Antibody designs against beta-L-arabinobiosidase

The antibody Fv covered a patch of beta strands and adjoining loops on beta-L-arabinobiosidase (HypBA2) from Bifidobacterium longum subsp. longum, a surface mixing charged, polar and ring-shaped side chains. All structures and binding outcomes here were computed predictions, not measurements.

Target: TNVDSASKSTTNVAKDADVTGTTYAEKDTNYPAKNAVDGKTVMESFWGTKGSENKTDTLNIKFKDGKQKIDDIRLYFYQSSSSQTISGYAEPANYKLEYQKDDGTWAPIADQVRTPNYAGANYNRIQFTPVETTTIRVTFTPQAGMAVGVKEIEAYNT

Starting antibody: VH: QVQLVQSGAEVKKPGASVKVSCKAFGYTFTGHYLHWVRQAPGQGLEWVGWINPNSGDTNYAQKFQGRVTMTRDTSISTAYMELSRLRSDDTAVYYCARVRWGYDAFDIWGQGTMVTVSS VL: DIQMTQSPSSVSASVGDRVTIACRASQSISSYLNWYQQRPGKAPQLLIYAASSLQSGVPSRFSGSGSGTDFTLTINSLQPEDFATYYCQQSYYFPWTFGGGTKLEIK

Computed backbone of the complex, before any changes:
């Protein structure tokens, strides 16, 4: 099978990814890291950093099918509202996207076009010059007094 | 043409305040954070802070916390930096610079505004 | 705060020479290292972002390398317009911090 053909179109290669290496992603919390890659963008399924004492937290995404060509990442944040029972969450003040090179070192994903340019409260689309990698990671700086909730991260070759 | 155009040079006495403006041309003002960086004569570059022009949210270096205020007027695509309780060591060229998220670098710089603080 | 140490602080070179400028971060900044050129009396201009990516419009004689804590800017076959001050800058953690600069002078 041609890898380029299999990676194009609407296939989300981040679905069911290995999230080992995610900081503050305790598997015994109500909001574990696996929630960010379960294919659900609804509010009941998110990875949450509430209670973290880290200045930043990193979501680590190792693709289940190995090396993938990607050029499009979608991030969905959870934001608390007065009508919700889950409080203290807002979109991050900043997020950094990196991919793992073949030598195991990390590099920023270059030439990003973000929609919106700053972290949006829910949906964020990041398009970029294609990279081939087994693993991406996203490092979040929270807003003061808030935690970060990630409902889903998706990765595509479009 | 994408550019940032800053207000003219200022001469101030210690204890006064200064407000420097930075007007954006050629791009969507609210789509990029603006940062302020200063450079004392003959010295290197020092980060002051940023403003998100869309929300008005700011982040200041600890050194300037309590003395700097960054604001913007989206109707005229203009950002402002006000520095209060000026001291002689605030003498510097003050730059605004655009950041494009993703590679987190200053891709467009204003021409700089010289602020001289002397008694 | 992350300290950025640049070396050398100045270098004297001739047109056509190859120059290497080093930048070291006090802790890992991944590849979030940018290089700027500043000519006398002018604002800085972006040369290299993400450690090794060349900004649009920058001549190919400029290159960057490194990751983690150790980074290098290389200028091949110096031209008269390359005599300027060069700054590295980390953008991994706020506050973003700059190296002390390297002044490149004509020999």
């Amino acid at each position: 099978t041609n890898v380029d053909s299999a990676s194009k179109s609407t296939t989300n290669v981040a679905k069911d990814a290995d999230v080992t290496g995610t900081t503050y992603a305790e598997k015994d919390t109500n909001y574990p890291a696996k929630n960010a890659v379960d294919g659900k963008t609804v509010m009941e399924s998110f990875w949450g950093t509430k209670g973290s004492e880290n200045k930043t937290d990193t979501l680590n995404i190792k693709f289940k099918d190995g090396k993938q060509k990607i050029d499009d990442i979608r991030l969905y944040f959870y934001q608390s509202s007065s009508s919700q029972t889950i409080s203290g969450y807002a979109e991050p003040a900043n997020y950094k996207l990196e991919y793992q090179k073949d030598d195991g070192t990390w590099a920023p994903i270059a030439d990003q076009v973000r929609t919106p340019n700053y972290a949006g409260a829910n949906y964020n689309r990041i398009q970029f010059t294609p990279v081939e990698t087994t693993t991406i990671r996203v490092t979040f700086t929270p807003q003061a007094g808030m935690a970060v909730g990630v409902k889903e991260i998706e990765a595509y070759n479009t | 043409q994408v550019q940032l155009v800053q207000s003219g040079a200022e001469v101030k006495k210690p204890g006064a305040s200064v407000k420097v403006s930075c007007k954006a041309f050629g791009y969507t003002f609210t789509g990029h954070y603006l940062h302020w960086v200063r450079q004392a004569p003959g010295q290197g570059l020092e980060w002051v802070g940023w403003i998100n022009p869309n929300s008005g949210d700011t982040n200041y270096a600890q050194k300037f916390q309590g003395r700097v205020t960054m604001t913007r007027d989206t109707s005229i695509s203009t950002a402002y930096m006000e520095l209060s309780r000026l001291r002689s060591d605030d003498t510097a060229v003050y730059y605004c610079a655009r950041v494009r998220w993703g590679y987190d670098a200053f891709d467009i710089w204003g021409q700089g505004t010289m602020v001289t603080v002397s008694s | 705060d992350i300290q950025m140490t640049q070396s050398p602080s100045s270098v004297s070179a001739s047109v056509g020479d190859r120059v290497t400028i080093a930048c070291r971060a006090s802790q890992s900044i991944s590849s979030y290292l940018n290089w700027y050129q500043q000519r006398p009396g002018k604002a800085p201009q972006l040369l290299i972002y993400a450690a090794s990516s060349l900004q649009s419009g920058v001549p190919s004689r400029f290159s960057g390398s490194g990751s983690g804590t150790d980074f290098t800017l290389t200028i091949n076959s110096l031209q008269p317009e390359d005599f300027a001050t060069y700054y590295c800058q980390q953008s991994y953690y706020f506050p973003w911090t700059f190296g002390g600069g390297t002044k490149l002078e004509i020999k």

Numbering is sequential along each chain. H: and L: mark heavy- and light-chain residues, and unprefixed residues are the target's.

At the start, Lys96 formed a salt bridge with H:Asp104, hydrogen-bonded to the L:Ser91 backbone and lay against L:Tyr32 and L:Tyr92. The light chain also covered Glu98 and Pro108, while the heavy chain met Arg114, Asn117 and Tyr118.

Design 1 combined L:p.Ala50Tyr and L:p.Phe94Thr, which on this prediction would make binding far weaker. L:Ala50 had rested against Pro108, while L:Phe94 had no stable contact. A tyrosine may have been too bulky beside the proline, but no reliable pose emerged to show it.

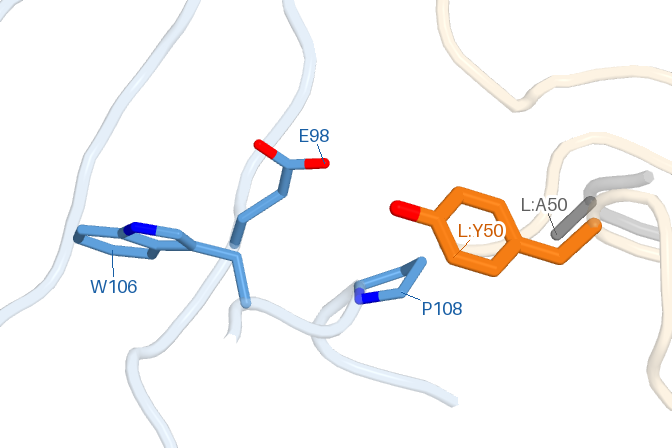
L:p.Ala50Tyr near Glu98, Trp106 and Pro108, with the old binder overlaid on the new pose (old side chain gray, new orange, target blue). Only one of the repeated predictions is pictured each time, with dashes for its possible hydrogen bonds; the text goes by what most predictions agree on, which may be fewer bonds.

Design 2 paired L:p.Ala50Asp with L:p.Phe94Thr, and binding-wise it was predicted to be severely impaired. The antibody again could not be placed with confidence. Burying a charge against Pro108 would plausibly be costly, although the shared threonine could also explain both losses.

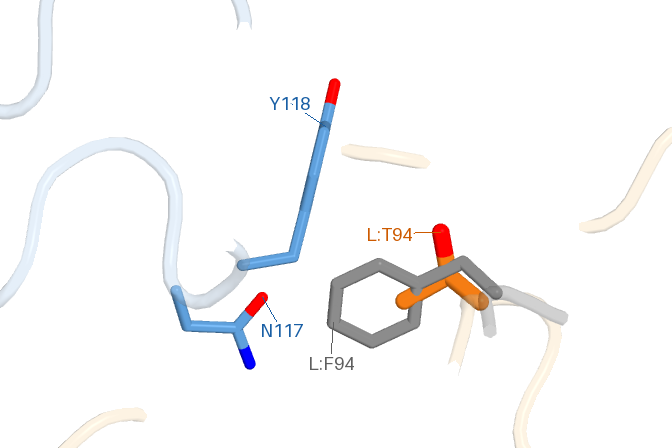
L:p.Phe94Thr with Asn117 and Tyr118, the old binder overlaid on the new pose.

After H:p.Thr30Tyr and L:p.Ser30His in design 3, modelled binding deteriorated sharply. L:Ser30 had hydrogen-bonded to Glu98, and H:Thr30 had grazed Tyr118. Either larger ring might have crowded the interface, but the new pose was too uncertain to tell.

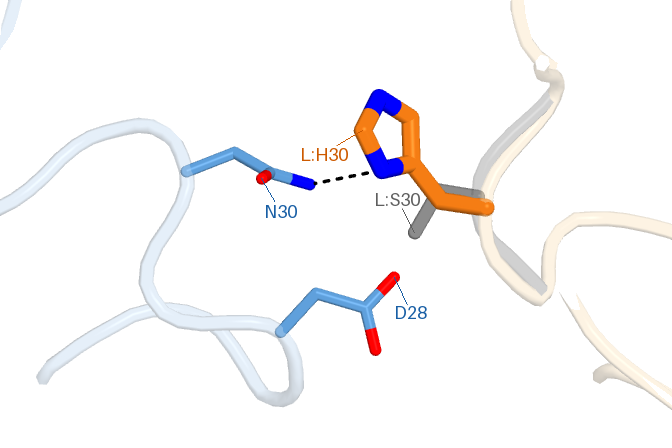
L:p.Ser30His with Asp28 and Asn30, the old binder overlaid on the new pose.

With L:p.Ser30Arg and L:p.Phe94Thr, design 4's predicted affinity decreased greatly. Arginine could in principle have replaced the serine's hydrogen bond to Glu98 with a salt bridge, yet no dependable pose formed. The starting antibody remained the best design so far.

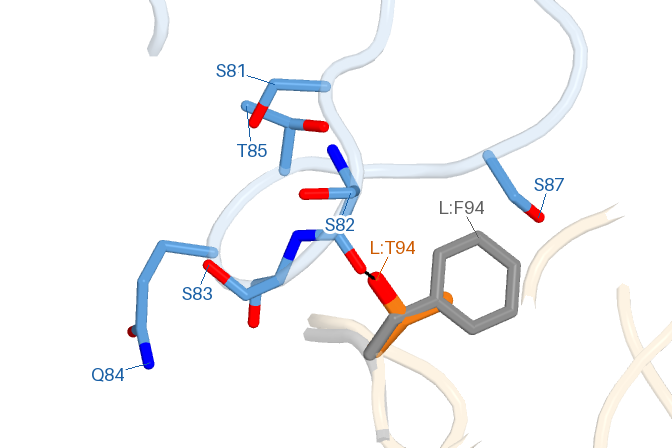
L:p.Phe94Thr with Ser81 to Thr85 and Ser87, the old binder overlaid on the new pose.

In design 5, the computed outcome of L:p.Tyr92Trp and L:p.Phe94Thr was improved engagement of the target. Where tyrosine had lain against Lys96, tryptophan also reached Glu98 and Thr139, and neighbouring L:Tyr93 gained contact with Lys55. Position L:94 still had no lasting contact, so the broader indole seemed the likelier contributor, though it was not tested alone. Both changes were carried forward.

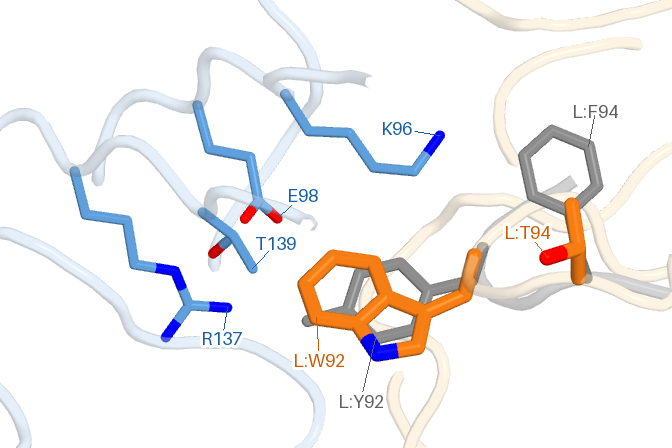
L:p.Tyr92Trp and L:p.Phe94Thr with Lys96, Glu98, Arg137 and Thr139.

Design 6 made L:p.Ser28Asp and L:p.Trp92Tyr, which were predicted to make binding much weaker. L:Ser28 had no regular partner, whereas the tryptophan had covered Lys96, Glu98 and Thr139. No trustworthy pose remained. Designs 1, 2 and 4 had also paired L:Tyr92 with L:Thr94, so that combination may have contributed to all these losses.

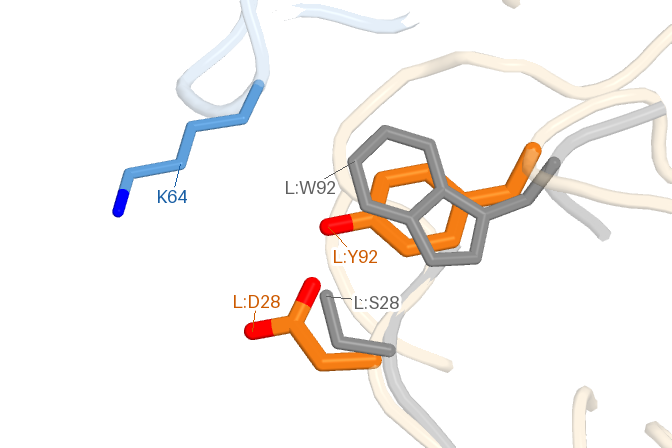
L:p.Trp92Tyr and L:p.Ser28Asp with Lys64, the old binder overlaid on the new pose.

Design 7, carrying H:p.Tyr33Ile, H:p.Trp101Asp, L:p.Ser31Ile and L:p.Tyr93Asp, was heavily impaired in modelled binding. H:Trp101 had lain against Arg114 and Asn117, and L:Tyr93 against Lys55 and Thr56. L:Ser31 had hydrogen-bonded to the Trp106 backbone, and H:Tyr33 had brushed Ala93 and Tyr118. Aspartates perhaps could not replace aromatic packing even beside positive residues, but the unresolved pose left the cause open.

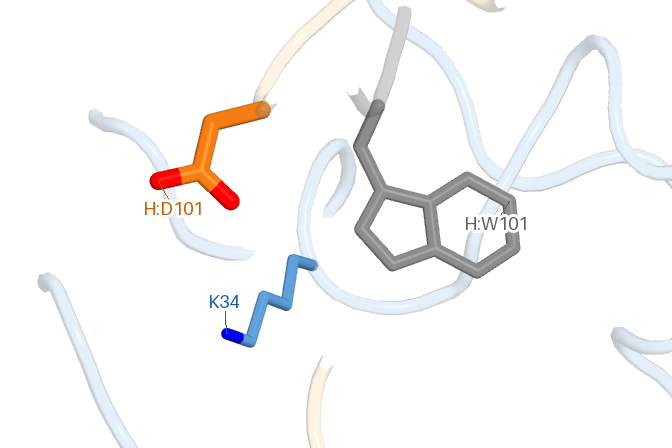
H:p.Trp101Asp with Lys34, the old binder overlaid on the new pose.

After L:p.Gln27Glu, L:p.Ser53Arg, L:p.Thr94Tyr and L:p.Trp96Tyr in design 8, predicted binding improved. None of the replaced residues had held a stable contact. Now L:Tyr94 hydrogen-bonded to Asn94 and packed against Thr141, as suits a long ring with a polar tip. L:Arg53 formed a salt bridge with Asp111 as H:Arg100 lost its own. L:Tyr96 only grazed Asn94 and Lys96, and L:Glu27 stayed unengaged.

Elsewhere, H:Trp50 met Ala93, H:Tyr103 traded Ala110 for Pro108 and a hydrogen bond to the Ile109 backbone, and L:Ser31 lost its bond to Trp106. The changes shared the credit and were all kept.

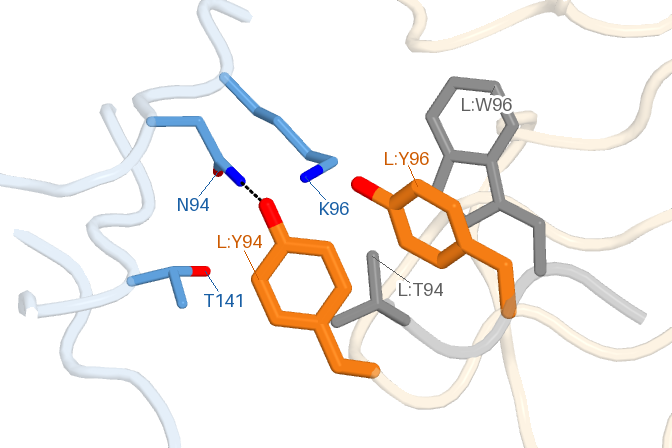
L:p.Thr94Tyr and L:p.Trp96Tyr with Asn94, Lys96 and Thr141.

With H:p.Tyr103Leu, H:p.Asp104Phe and L:p.Tyr32Asp, design 9's expected affinity decreased. H:Tyr103 had hydrogen-bonded to the Ile109 and Asp111 backbones, and L:Tyr32 had covered Lys96, Glu98 and Pro108. The antibody now bound in a different pose, with H:Leu103 idle, H:Phe104 against Lys50, Gly88, Met146 and Ala147, and L:Asp32 salt-bridged to Lys50. These contacts apparently did not make up for those lost.

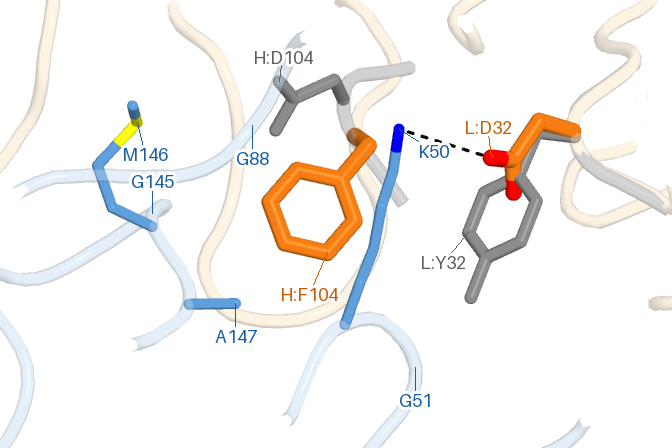
H:p.Asp104Phe and L:p.Tyr32Asp with Lys50, Gly88, Met146 and Ala147, the old binder overlaid on the new pose.

In design 10, the predicted outcome of H:p.Arg100Pro and L:p.Tyr96Trp was essentially no change in engagement. Position H:100 stayed off the target, and L:96 lost only glancing contacts. The pose shifted, with H:Tyr33, H:Asn52 and H:Asn54 gaining hydrogen bonds to Asn117 while contacts with Ala93 and Tyr118 were lost. The exchange seemed roughly even, and design 8 remained the best design so far.

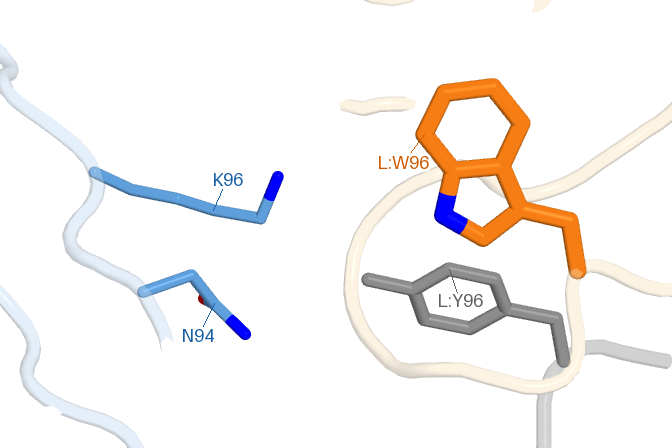
L:p.Tyr96Trp with Asn94 and Lys96.

Design 11 introduced H:p.Asn54Tyr and L:p.Trp92Glu, which on this prediction would weaken binding greatly. H:Asn54 had hydrogen-bonded to and rested on Tyr118, and L:Trp92 had covered Lys96 and Thr139. No credible pose followed. Glutamate may have been a poor substitute for a ring along the lysine, or the new tyrosine may have crowded Tyr118.

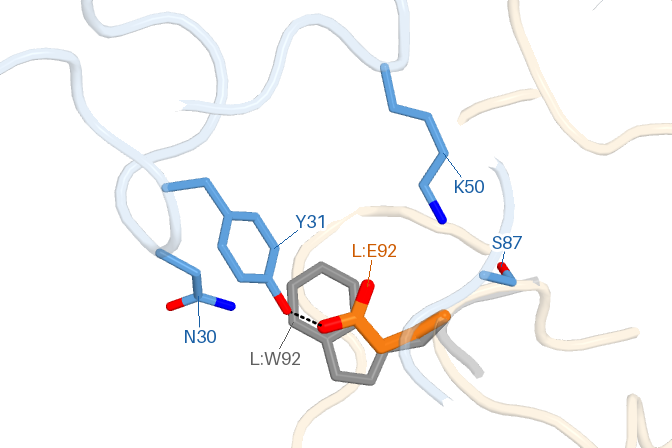
L:p.Trp92Glu with Asn30, Tyr31, Lys50 and Ser87, the old binder overlaid on the new pose.

After H:p.Asp57Asn, H:p.Arg100Tyr and L:p.Tyr93Thr, design 12 was improved in computed binding. The aspartate had only brushed Gln143, whereas asparagine, whose amide can donate as well as accept, hydrogen-bonded to it. L:Thr93 gave up most of the packing on Lys55 and Thr56, perhaps making room for the new hydrogen bond between Lys55 and the L:Tyr94 backbone. Contacts suggested no role for H:Tyr100. This became the best design so far.

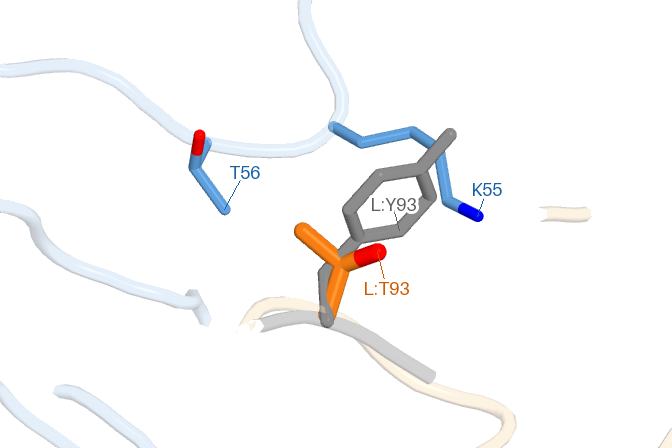
L:p.Tyr93Thr with Lys55 and Thr56.

Following H:p.Trp101Asn, L:p.Ser91Gln, L:p.Trp92Tyr and L:p.Tyr94Ile in design 13, predicted binding deteriorated steeply. H:Asn101 exchanged packing on Asn117 for hydrogen bonds with Arg114 and Asn117, and L:Gln91 kept the backbone bond to Lys96. However, L:Tyr92 merely skimmed Lys96, L:Ile94 retained Thr141 without the bonds to Asn94 and Lys55, and H:Tyr103 released Ile109. These losses probably outweighed new heavy-chain packing on Asn117, Thr141 and Gln143.

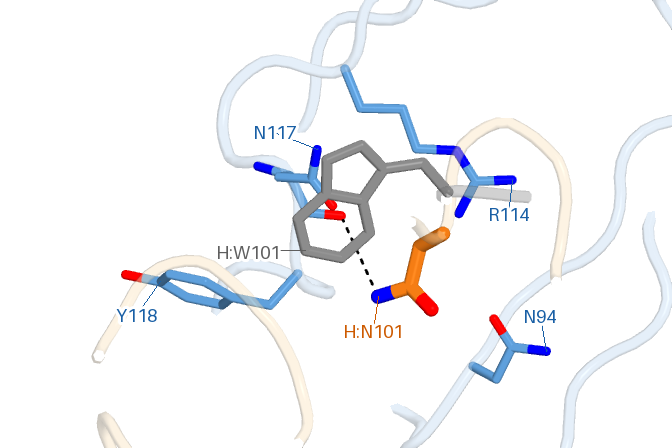
H:p.Trp101Asn with Asn94, Arg114, Asn117 and Tyr118.

With H:p.His32Tyr, H:p.Val99Ile, H:p.Tyr100Trp, H:p.Trp101His and H:p.Gly102Ala, design 14's modelled affinity increased. H:Tyr32 packed against and hydrogen-bonded to Asn117, which the shorter histidine had scarcely reached. H:His101 kept Asn117, added Tyr118 and bonded to Arg114 through its own backbone. H:Ala102, a methyl larger than glycine, settled against Gln112 and Arg114. Positions H:99 and H:100 stayed unengaged.

Hydrogen bonds also appeared from the H:Thr30 backbone to Tyr118 and from H:Tyr103 to the Gln112 backbone, and H:Asp104 regained its salt bridge with Lys96. Lost were the H:Tyr33 bond to Ala93, the L:Trp92 backbone bond to Lys96 and H:Asn54 packing on Tyr118. The heavy-chain loops seemed to fit better overall, and all the changes were kept.

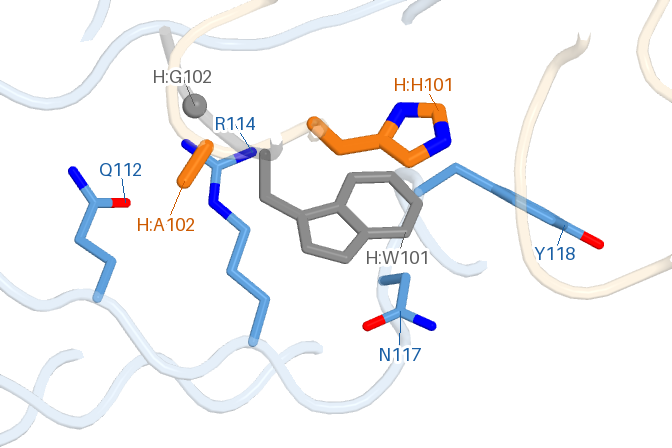
H:p.Trp101His and H:p.Gly102Ala with Gln112, Arg114, Asn117 and Tyr118.

In design 15, the computed outcome of L:p.Tyr32Trp and L:p.Ser91Thr was about the same engagement. Tryptophan still covered Lys96 and Pro108, but hydrogen-bonded to Glu98 where tyrosine had bonded to the Leu97 backbone. L:Thr91 preserved the backbone bond to Lys96, while H:Tyr32 lost its bond to Asn117. Similar chemistry apparently did a similar job, and neither change was kept.

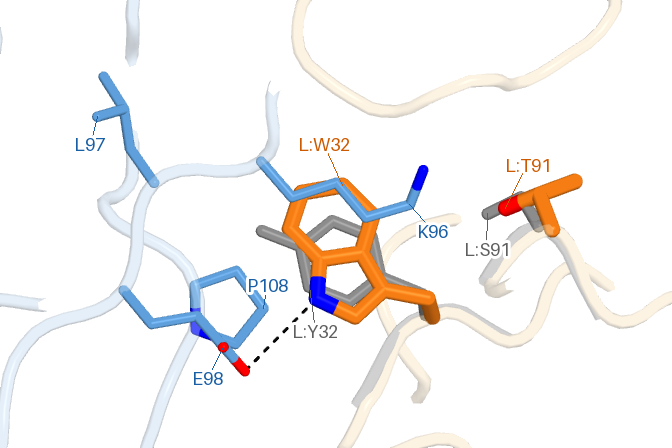
L:p.Tyr32Trp and L:p.Ser91Thr with Lys96, Leu97, Glu98 and Pro108.

Design 14 was the best overall, predicted to bind far better than the starting antibody.

Its sequence: VH: QVQLVQSGAEVKKPGASVKVSCKAFGYTFTGYYLHWVRQAPGQGLEWVGWINPNSGNTNYAQKFQGRVTMTRDTSISTAYMELSRLRSDDTAVYYCARIWHAYDAFDIWGQGTMVTVSS VL: DIQMTQSPSSVSASVGDRVTIACRASESISSYLNWYQQRPGKAPQLLIYAASRLQSGVPSRFSGSGSGTDFTLTINSLQPEDFATYYCQQSWTYPYTFGGGTKLEIK

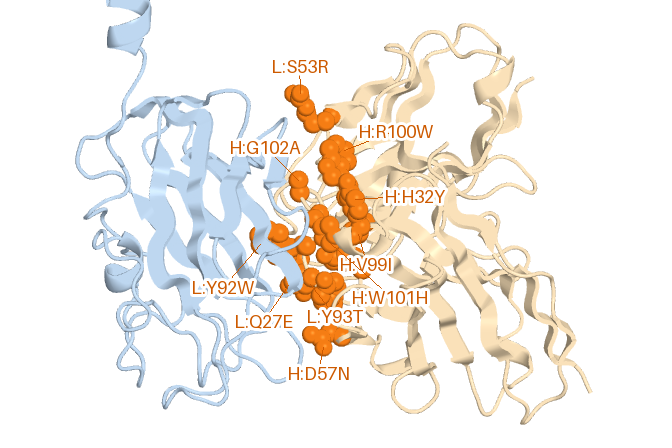
The final complex, target pale blue and binder pale orange, with side chains that differ from the start as orange spheres.

The predictions favored aromatic cover over Lys96 and its neighbours: tryptophan at L:92 and tyrosine or tryptophan at L:32, supported by the L:91 backbone and the charge of H:Asp104. Tyrosine suited L:94, reaching Asn94 and Thr141, and H:103, bonding to the backbone of Ile109, Asp111 and Gln112. Around Arg114, Asn117 and Tyr118, they favored the polar rings of H:Tyr32 and H:His101 beside a small H:Ala102, with asparagines at H:54 and H:57 bonding to Tyr118 and Gln143.

They disfavored designs that replaced contacting aromatics with acids, even near lysine or arginine, returned L:92 to tyrosine, or enlarged L:Ser30 or L:Ala50. Because changes always came in groups, these preferences applied more firmly to combinations than to any single residue.